# Fitting a minibinder to a phasin family protein

A surface rich in aromatic and aliphatic side chains poses a problem of fit: a binder must cover its greasy patches without crowding them, while accommodating the polar groups at their edges. The target here, a phasin family protein from Desulfofervidus auxilii, offered such a surface, built mostly from helices. The binder was a helical protein of 73 residues.

Target sequence: MKTVELWSRIKETFYKATEAIVEKTQKVAEKAKESTEKTKYKVEVKKLELNIAKKFAELGNKVYELHLKKGEENPLNQEEVKQILEEITNLDRELAQTQAVLEKKIEEEKKAMEQPAS

Starting binder sequence: SNKRRKLILELAILIYAIARYEGLSPEEKKELVEDIKEFKKEVKKYSDDEDLVDYLDALEKKVKKMIKEEEKQ

In silico complex, binder last:
């Protein structure tokens, strides 16, 4: 389920989120005053998703090269592949942490809007 | 091409999942097998890369064997 969810997010990022969308999100954040922190984390989430997709592309290309072109029987034991896998794991962890912070900021903003009637 | 990039990404996701096999739930392990089967069908339909199909077949057999060994315990 986690892996299927990650694939769904990366696939969506690949088709819908690009470097142009990250740049556009940054421009909107620069104009927004009250949601600057929320938009900052939204931009960071998009950057992390894009970086993860790029690393998965790097992983796939390396595995394809090692196994299918060079005949390596166990590409997962190769140090280059292990390094890419670790980088993906670290980025995925960072993404989850950033998403949790973003969710907390969204909830805080929602409660602030519900309370003050000044 | 977008099709080749998609196939490379799908391969990478499957490899990542296999590398994290011990962290998958029993349900996720069974879904991984189905994902490999679906990807093999896609490669056969849209590509003439027989070496990739053979590799995916080997990966499917490996994951199925790991699941069966766990069920015997």
């Amino acid at each position: 389920m986690k892996t299927v969810e990650l694939w769904s997010r990366i696939k969506e990022t690949f088709y819908k989120a690009t470097e142009a969308i990250v740049e556009k999100t940054q421009k909107v954040a620069e104009k927004a005053k009250e949601s600057t922190e929320k938009t900052k984390y939204k931009v960071e989430v998009k950057k992390l998703e894009l970086n993860i997709a790029k690393k998965f592309a790097e992983l796939g290309n390396k595995v394809y090269e090692l196994h299918l072109k060079k005949g390596e029987e166990n590409p997962l034991n190769q140090e280059e592949v292990k390094q890419i896998l670790e980088e993906i794991t670290n980025l995925d962890r960072e993404l989850a942490q950033t998403q949790a912070v973003l969710e907390k900021k969204i909830e805080e903003e929602k409660k602030a809007m519900e309370q003050p009637a000044s | 091409s977008n099709k080749r990039r998609k196939l490379i990404l799908e391969l990478a996701i499957l490899i990542y999942a296999i590398a994290r096999y011990e962290g998958l739930s029993p349900e996720e392990k069974k879904e991984l097998v189905e994902d490999i089967k679906e990807f093999k069908k896609e490669v056969k339909k849209y590509s003439d890369d027989e070496d990739l199909v053979d590799y995916l077949d080997a990966l499917e057999k490996k994951v199925k064997k790991m699941i069966k060994e766990e069920e015997k315990q």

All structures and binding outcomes described here were computed, and none was measured in an experiment.

In the starting model, binder helix 1 made most of the contacts, reaching target Trp7, Phe14, Phe56 and Tyr64, among others. Helix 2 met the target's N-terminus, and helix 3 lay against target Val63, His67 and Leu68. Each round mutated the current lead, initially this design, and was compared with it.

## Helix 1 and its flank on helix 3

Round 1 tested Y55A, which was predicted to weaken binding greatly. Binder Tyr55, in helix 3, had rested against target Val63 and His67, and without it no reliable complex could be modelled. Alanine's methyl group cannot cover the same area as an aromatic ring, which probably accounted for the loss. The starting design remained the lead.

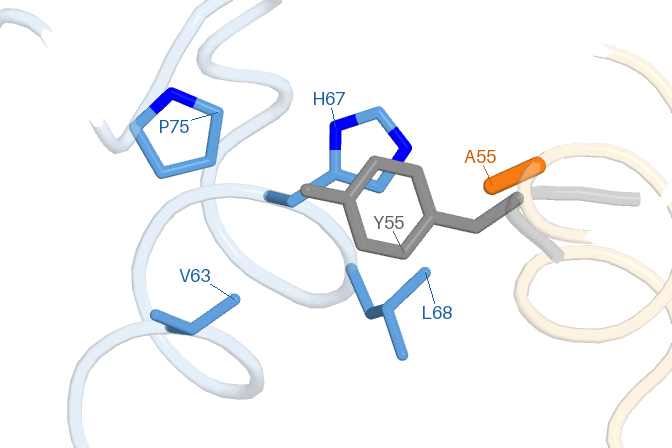
Y55A, laid onto the earlier design's pose, beside target Val63, His67, Leu68 and Pro75, with the old side chain gray, the new one orange and target residues blue. In every panel, a dashed line is a polar contact in that particular model; the discussion ignores those that don't recur across predictions.

In round 2, L9A/I13M came out ahead in the prediction. Both positions lie in helix 1. Binder Leu9 had contacted target Phe14, Phe56 and Ala57, whereas Ala9 met Trp7 and Phe14. Binder Ile13 had touched target Trp7, Ile10 and Phe56, and Met13 kept only Trp7.

The binder shifted, bringing its Arg4 against target Tyr64, its Leu11 against Val63 and its Arg5 into a hydrogen bond with the Phe14 backbone. Some contacts disappeared, including the hydrogen bond from binder Tyr16 to target Thr89. A smaller side chain and a more flexible one may have let the helix settle better among the aromatic rings, although neither mutation was tested alone. This variant became the current lead.

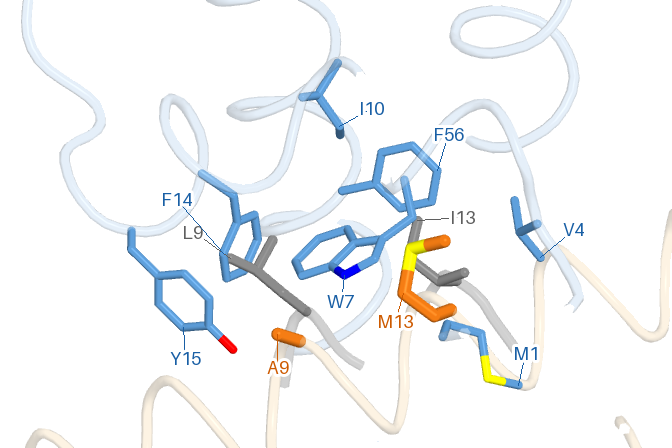
L9A/I13M among target residues including Trp7, Ile10, Phe14 and Phe56.

With R20E in round 3, predicted affinity fell sharply. Binder Arg20, in helix 1, had only grazed target Thr89, yet the variant had no dependable bound position. So slight a contact did not explain the result. Reversing the charge may have introduced repulsion, perhaps from target Asp92, or disturbed the binder itself. Arginine was retained.

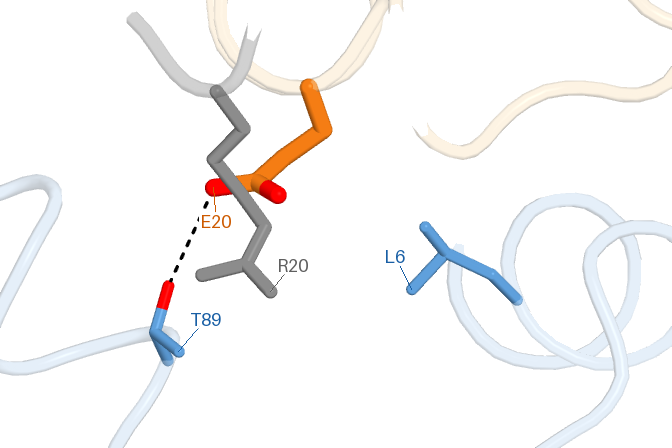
R20E near target Leu6 and Thr89.

## Around the target's Tyr64 and His67

Round 4 introduced I8M, and the variant came out far behind in the prediction. Binder Ile8, in helix 1, had fitted against target Gly60, Asn61 and Tyr64. Met8 lost Asn61, and the binder moved, giving up the Arg5 hydrogen bond to the target's Phe14 backbone and the contact of its Leu11 with target Val63. New contacts elsewhere did not compensate. A glycine leaves a shallow hollow on a helix surface, which compact, branched isoleucine may have filled better than the longer methionine. The lead was unchanged.

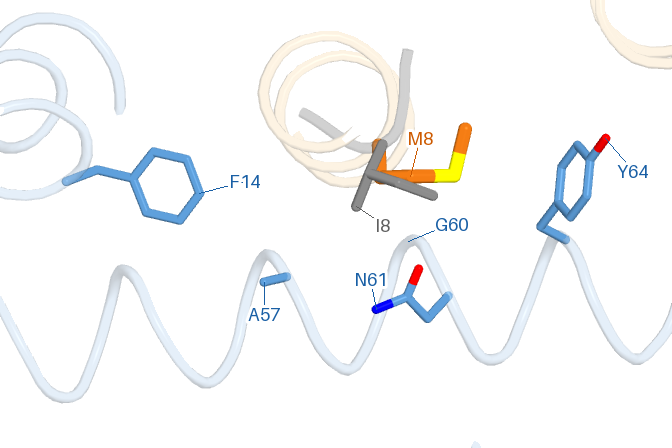
I8M beside target Phe14, Ala57, Gly60, Asn61 and Tyr64.

I8F, in round 5, was computed to be strongly unfavorable. The fit against target Gly60, Asn61 and Tyr64 gave way to a complex that could not be modelled with any certainty. Phenylalanine is hydrophobic too, but its rigid ring was probably too bulky for this spot, and the mutation was dropped.

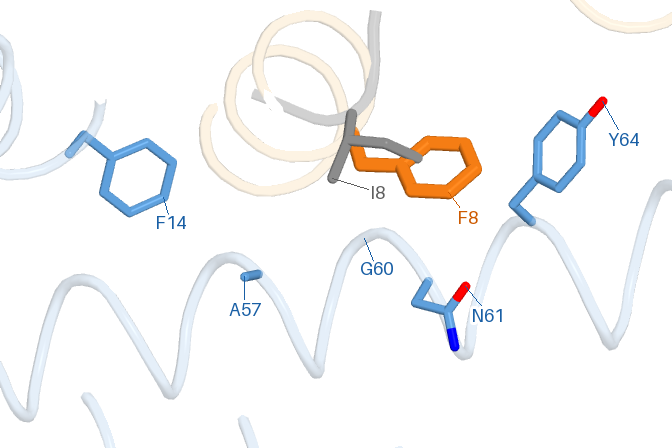
I8F with target Phe14, Ala57, Gly60, Asn61 and Tyr64.

For D51E in round 6, predicted affinity was lower. Binder Asp51, in helix 3, had formed a salt bridge with target Lys70. Glutamate kept the charge but, being a methylene longer, lay against target Leu68 instead. Binder Leu52 also lost target His67, and binder Arg5 lost its hydrogen bond to the Phe14 backbone. These wider adjustments may have contributed to the decline. The lead kept aspartate.

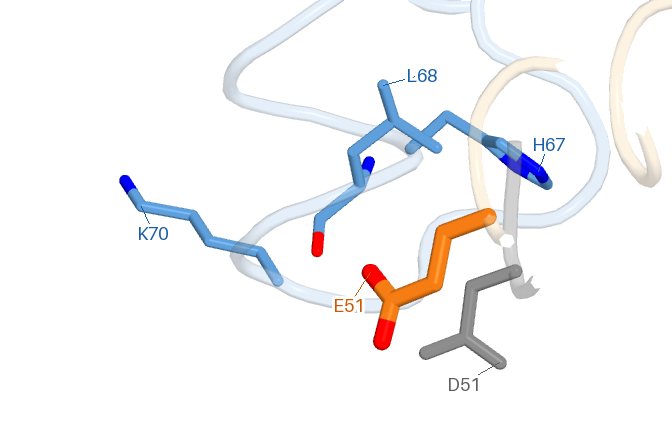
D51E near target His67, Leu68 and Lys70.

Round 7 combined R5N/I8M and was predicted to weaken binding. Binder Arg5, in helix 1, had hydrogen-bonded to the backbone of target Phe14 and Tyr15, while the shorter asparagine only brushed Phe14. This time Met8 preserved the contacts with target Gly60, Asn61 and Tyr64, but the binder shifted and its Leu11 lost target Val63 and Tyr64. Both methionine variants thus displaced the helix, suggesting that touching the same residues did not guarantee the same fit. The effect of R5N alone remained unknown, and neither mutation was kept.

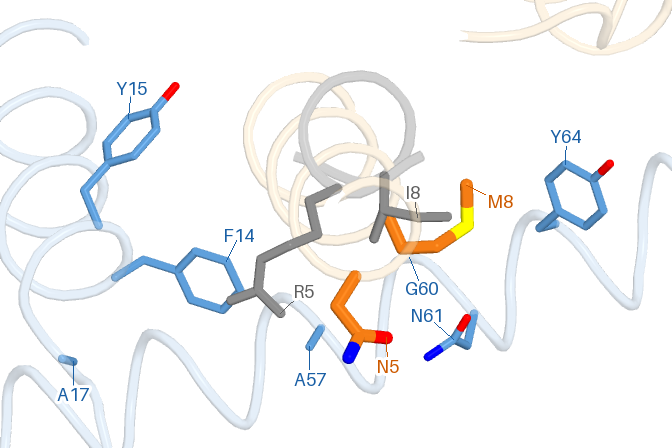
R5N/I8M with target residues including Phe14, Tyr15, Gly60, Asn61 and Tyr64.

In round 8, I8Q/Y16V caused a large decrease in predicted affinity. No credible binding arrangement emerged. Glutamine put a polar amide where binder Ile8 had met target Gly60, Asn61 and Tyr64. Farther along helix 1, valine replaced a ring that had spanned target Val4, Leu6, Phe56, Leu85 and Ile88. Either loss of hydrophobic contact could have been responsible, and the pair was discarded.

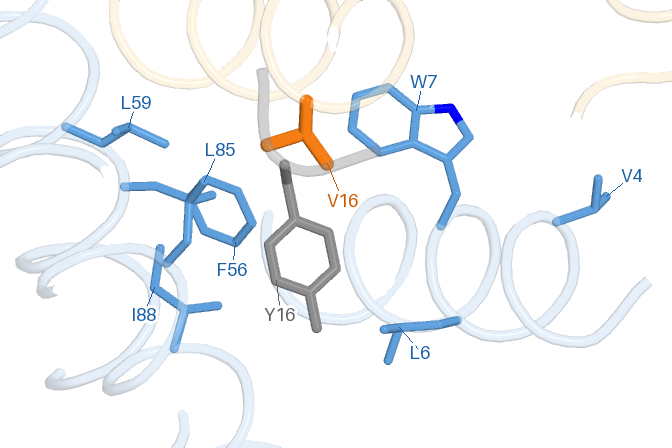
Y16V among target residues including Val4, Leu6, Phe56, Leu85 and Ile88.

D51I, in round 9, left predicted affinity about the same. Binder Ile51 exchanged the salt bridge to target Lys70 for a contact with His67. The bridge therefore seemed dispensable, and its loss alone was unlikely to explain the result with glutamate. Salt bridges exposed to water often contribute little. The current lead was still L9A/I13M.

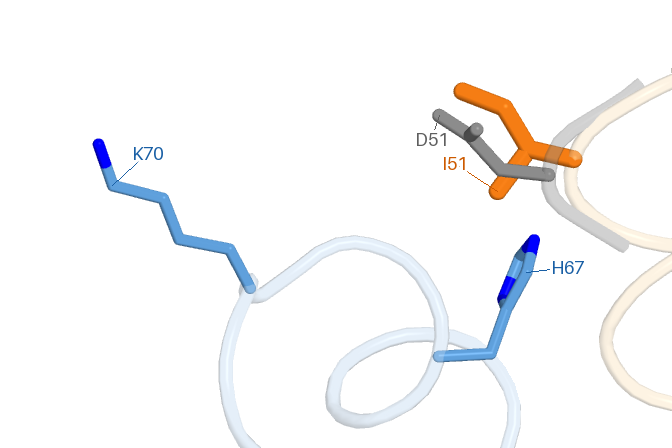
D51I beside target His67 and Lys70.

## The middle of helix 1

Round 10 brought A12G, and predicted affinity increased. Binder Ala12 had pressed against target Phe56 and Leu59, whereas glycine made only faint contact with these and Gly60. The binder shifted again. Its Arg4 gained a hydrogen bond to target Tyr64, its Lys6 met Tyr15 and its Ala9 reached Ala57, although its Arg5 lost the Phe14 backbone and its Leu11 left Val63.

Glycine usually destabilizes a helix, but where two helices approach closely, removing even a methyl group can let them nest better. That may have happened here. A12G joined L9A/I13M in the current lead.

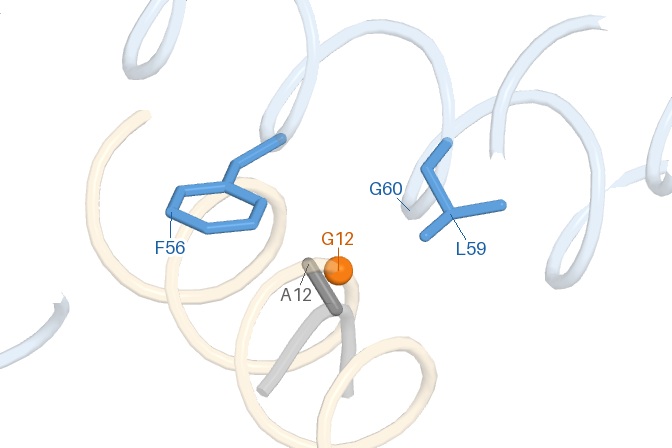
A12G opposite target Phe56, Leu59 and Gly60.

L11R, tested in round 11, was predicted to weaken binding severely. Binder Leu11 had covered target Gly60 and Tyr64, and the arginine variant found no well-defined position on the target. Burying a charged group on this largely nonpolar patch would carry a high cost in lost hydration, a likely reason for the result. Leucine stayed.

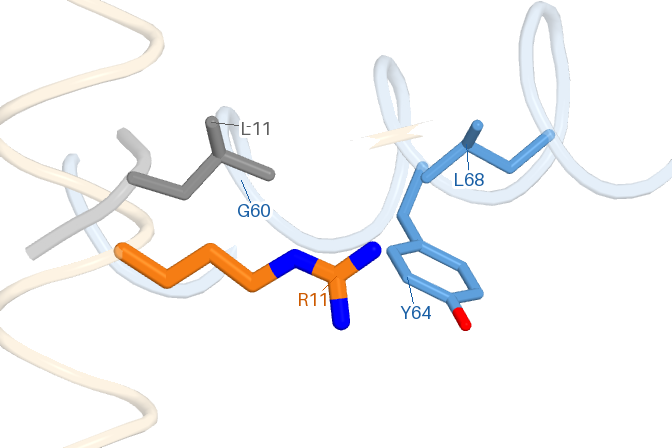
L11R, laid onto the earlier design's pose, near target Gly60, Tyr64 and Leu68.

In round 12, L11R/E31Y came out far behind the lead in the prediction. The leucine facing target Gly60 and Tyr64 was again missing, and the complex was again too uncertain to interpret. Binder Glu31, in helix 2, had only skimmed target Met1 and Val4. Since L11R alone produced a similar outcome, this showed only that tyrosine at position 31 did not rescue it. Neither mutation was carried forward.

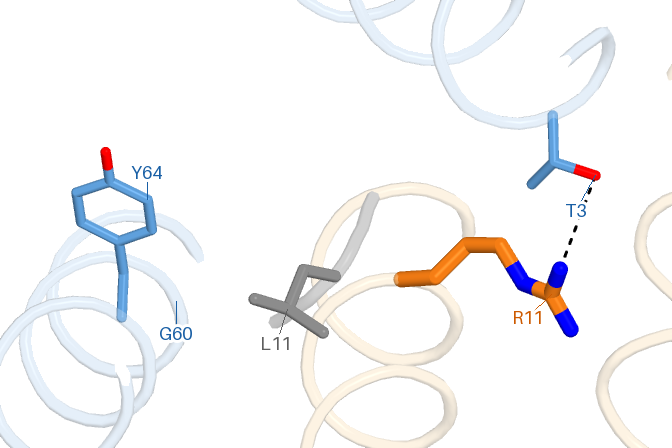
L11R with target Thr3, Gly60 and Tyr64.

## Helix 2 and the edges of the interface

E28P, in round 13, made no appreciable difference to predicted affinity. Binder Glu28, in helix 2, had lightly touched target Met1 and Lys2, while proline rested on Thr3 and Val4. Binder Glu10 and Met13 gained target Phe14, but binder Arg4 and Lys6 lost their packing with target Tyr64 and Tyr15, respectively. Gains and losses may have cancelled, and the lead stood.

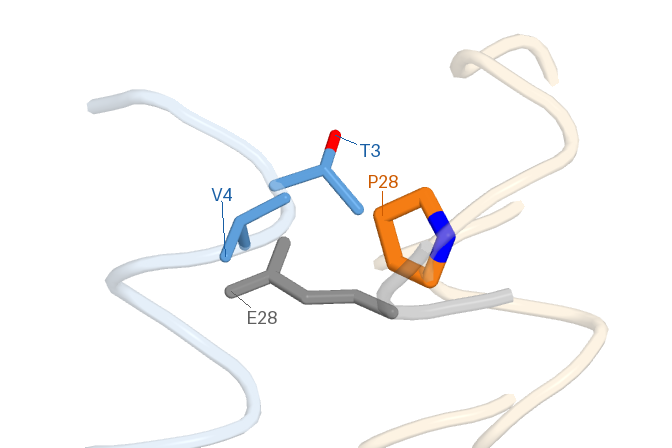
E28P beside target Thr3 and Val4, with the old binder laid onto the new pose.

Round 14 paired Y16H/E31L, with predicted affinity essentially unchanged. In the lead, binder Tyr16 contacted target Phe56 and Ile88 and hydrogen-bonded to Thr89. Histidine lost that bond but kept both contacts and added target Thr3 and Leu85. Binder Leu31 made no lasting contact with the target. The result suggested that a ring at position 16 could serve without tyrosine's hydroxyl, though histidine was not tested alone. The pair was not adopted.

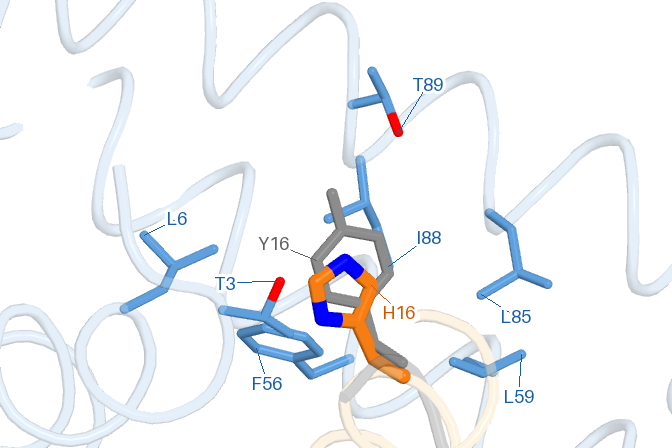
Y16H among target residues including Thr3, Phe56, Leu85, Ile88 and Thr89.

E31D was computed to be roughly neutral in round 15. The shorter aspartate gave up binder Glu31's marginal contact with target Met1 and Val4, which apparently contributed little. The lead kept glutamate.

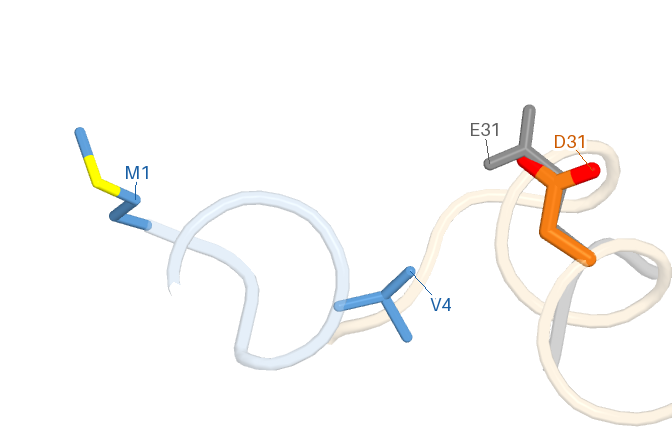
E31D near target Met1 and Val4.

With R4L/L52S in round 16, predicted affinity decreased. Binder Arg4, in helix 1, had both lain against and hydrogen-bonded to target Tyr64, but leucine made no persistent contact. In helix 3, binder Leu52 had covered target Tyr64 and Leu68, which the small, polar serine scarcely reached. Binder Leu11 also lost target Tyr64, as did the hydrogen bond from binder Asp49 in a loop. A new salt bridge between binder Asp35 and target Lys11 did not make up the difference. Uncovering Tyr64 was the likely cause, though the two mutations could not be separated. Both were rejected.

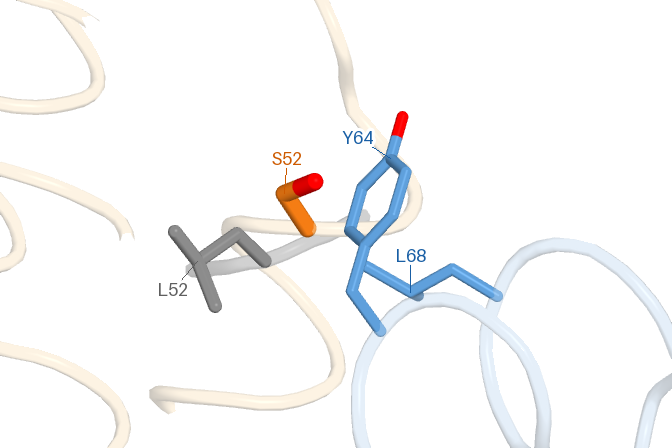
L52S beside target Tyr64 and Leu68.

In round 17, E28V came out level with the lead in the prediction. Binder Val28 replaced glutamate's faint contacts with target Met1 and Lys2 by nonpolar ones with Val4 and Trp7. As with proline, contacts were gained at target Phe14 and lost at Tyr15 and Tyr64, again suggesting an even trade. The mutation was not kept.

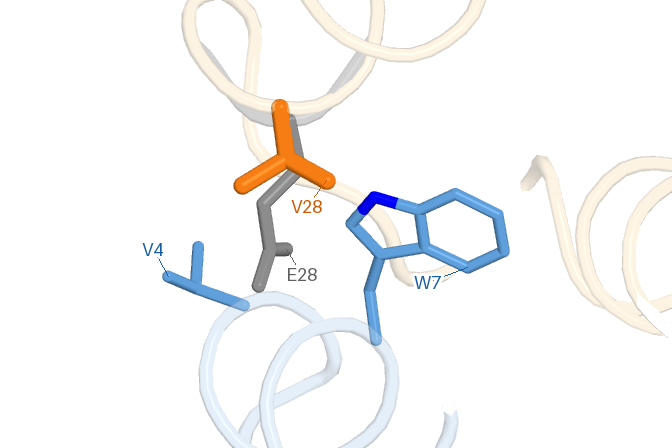
E28V beside target Val4 and Trp7, with the old binder laid onto the new pose.

## The interface as a whole

The best design overall carried L9A/A12G/I13M. It came out far ahead of the starting binder in the prediction, and its interface was modelled with confidence.

Final binder sequence: SNKRRKLIAELGMLIYAIARYEGLSPEEKKELVEDIKEFKKEVKKYSDDEDLVDYLDALEKKVKKMIKEEEKQ

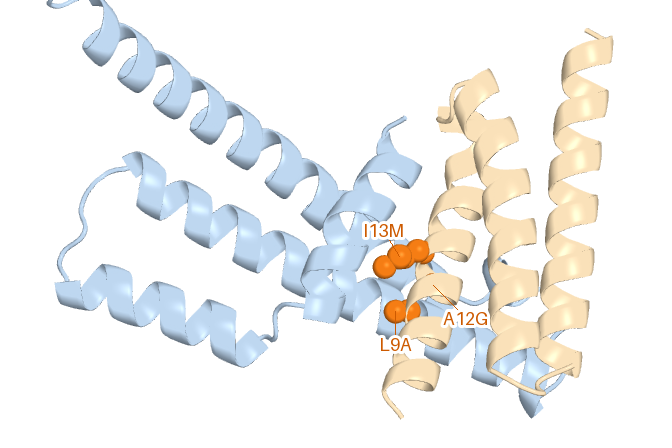
The final complex, with the target pale blue, the binder pale orange and the side chains that differ from the start shown as orange spheres.

The predictions favored a close-fitting helix 1. That meant glycine at binder position 12, opposite target Phe56, Leu59 and Gly60, and the pairing of small Ala9, against target Phe14 and Ala57, with flexible Met13, against target Trp7, Lys11 and Phe56.

They also favored well-shaped hydrophobic cover around target Gly60 and Tyr64: branched isoleucine at binder position 8 and leucine at 11, with Arg4 and Leu52 kept together beside the tyrosine. Binder Tyr55 supplied a large side chain for target Val63 and His67, and a ring at binder position 16 appeared to suit target Phe56 and Ile88. Binder positions 28 and 31 tolerated varied chemistry, and position 51 accepted isoleucine, though glutamate was unfavorable.

By these predictions, the changes to avoid were a longer or bulkier side chain at binder position 8, a positive charge at 11, an acid in place of Arg20, and the removal of the ring at 55.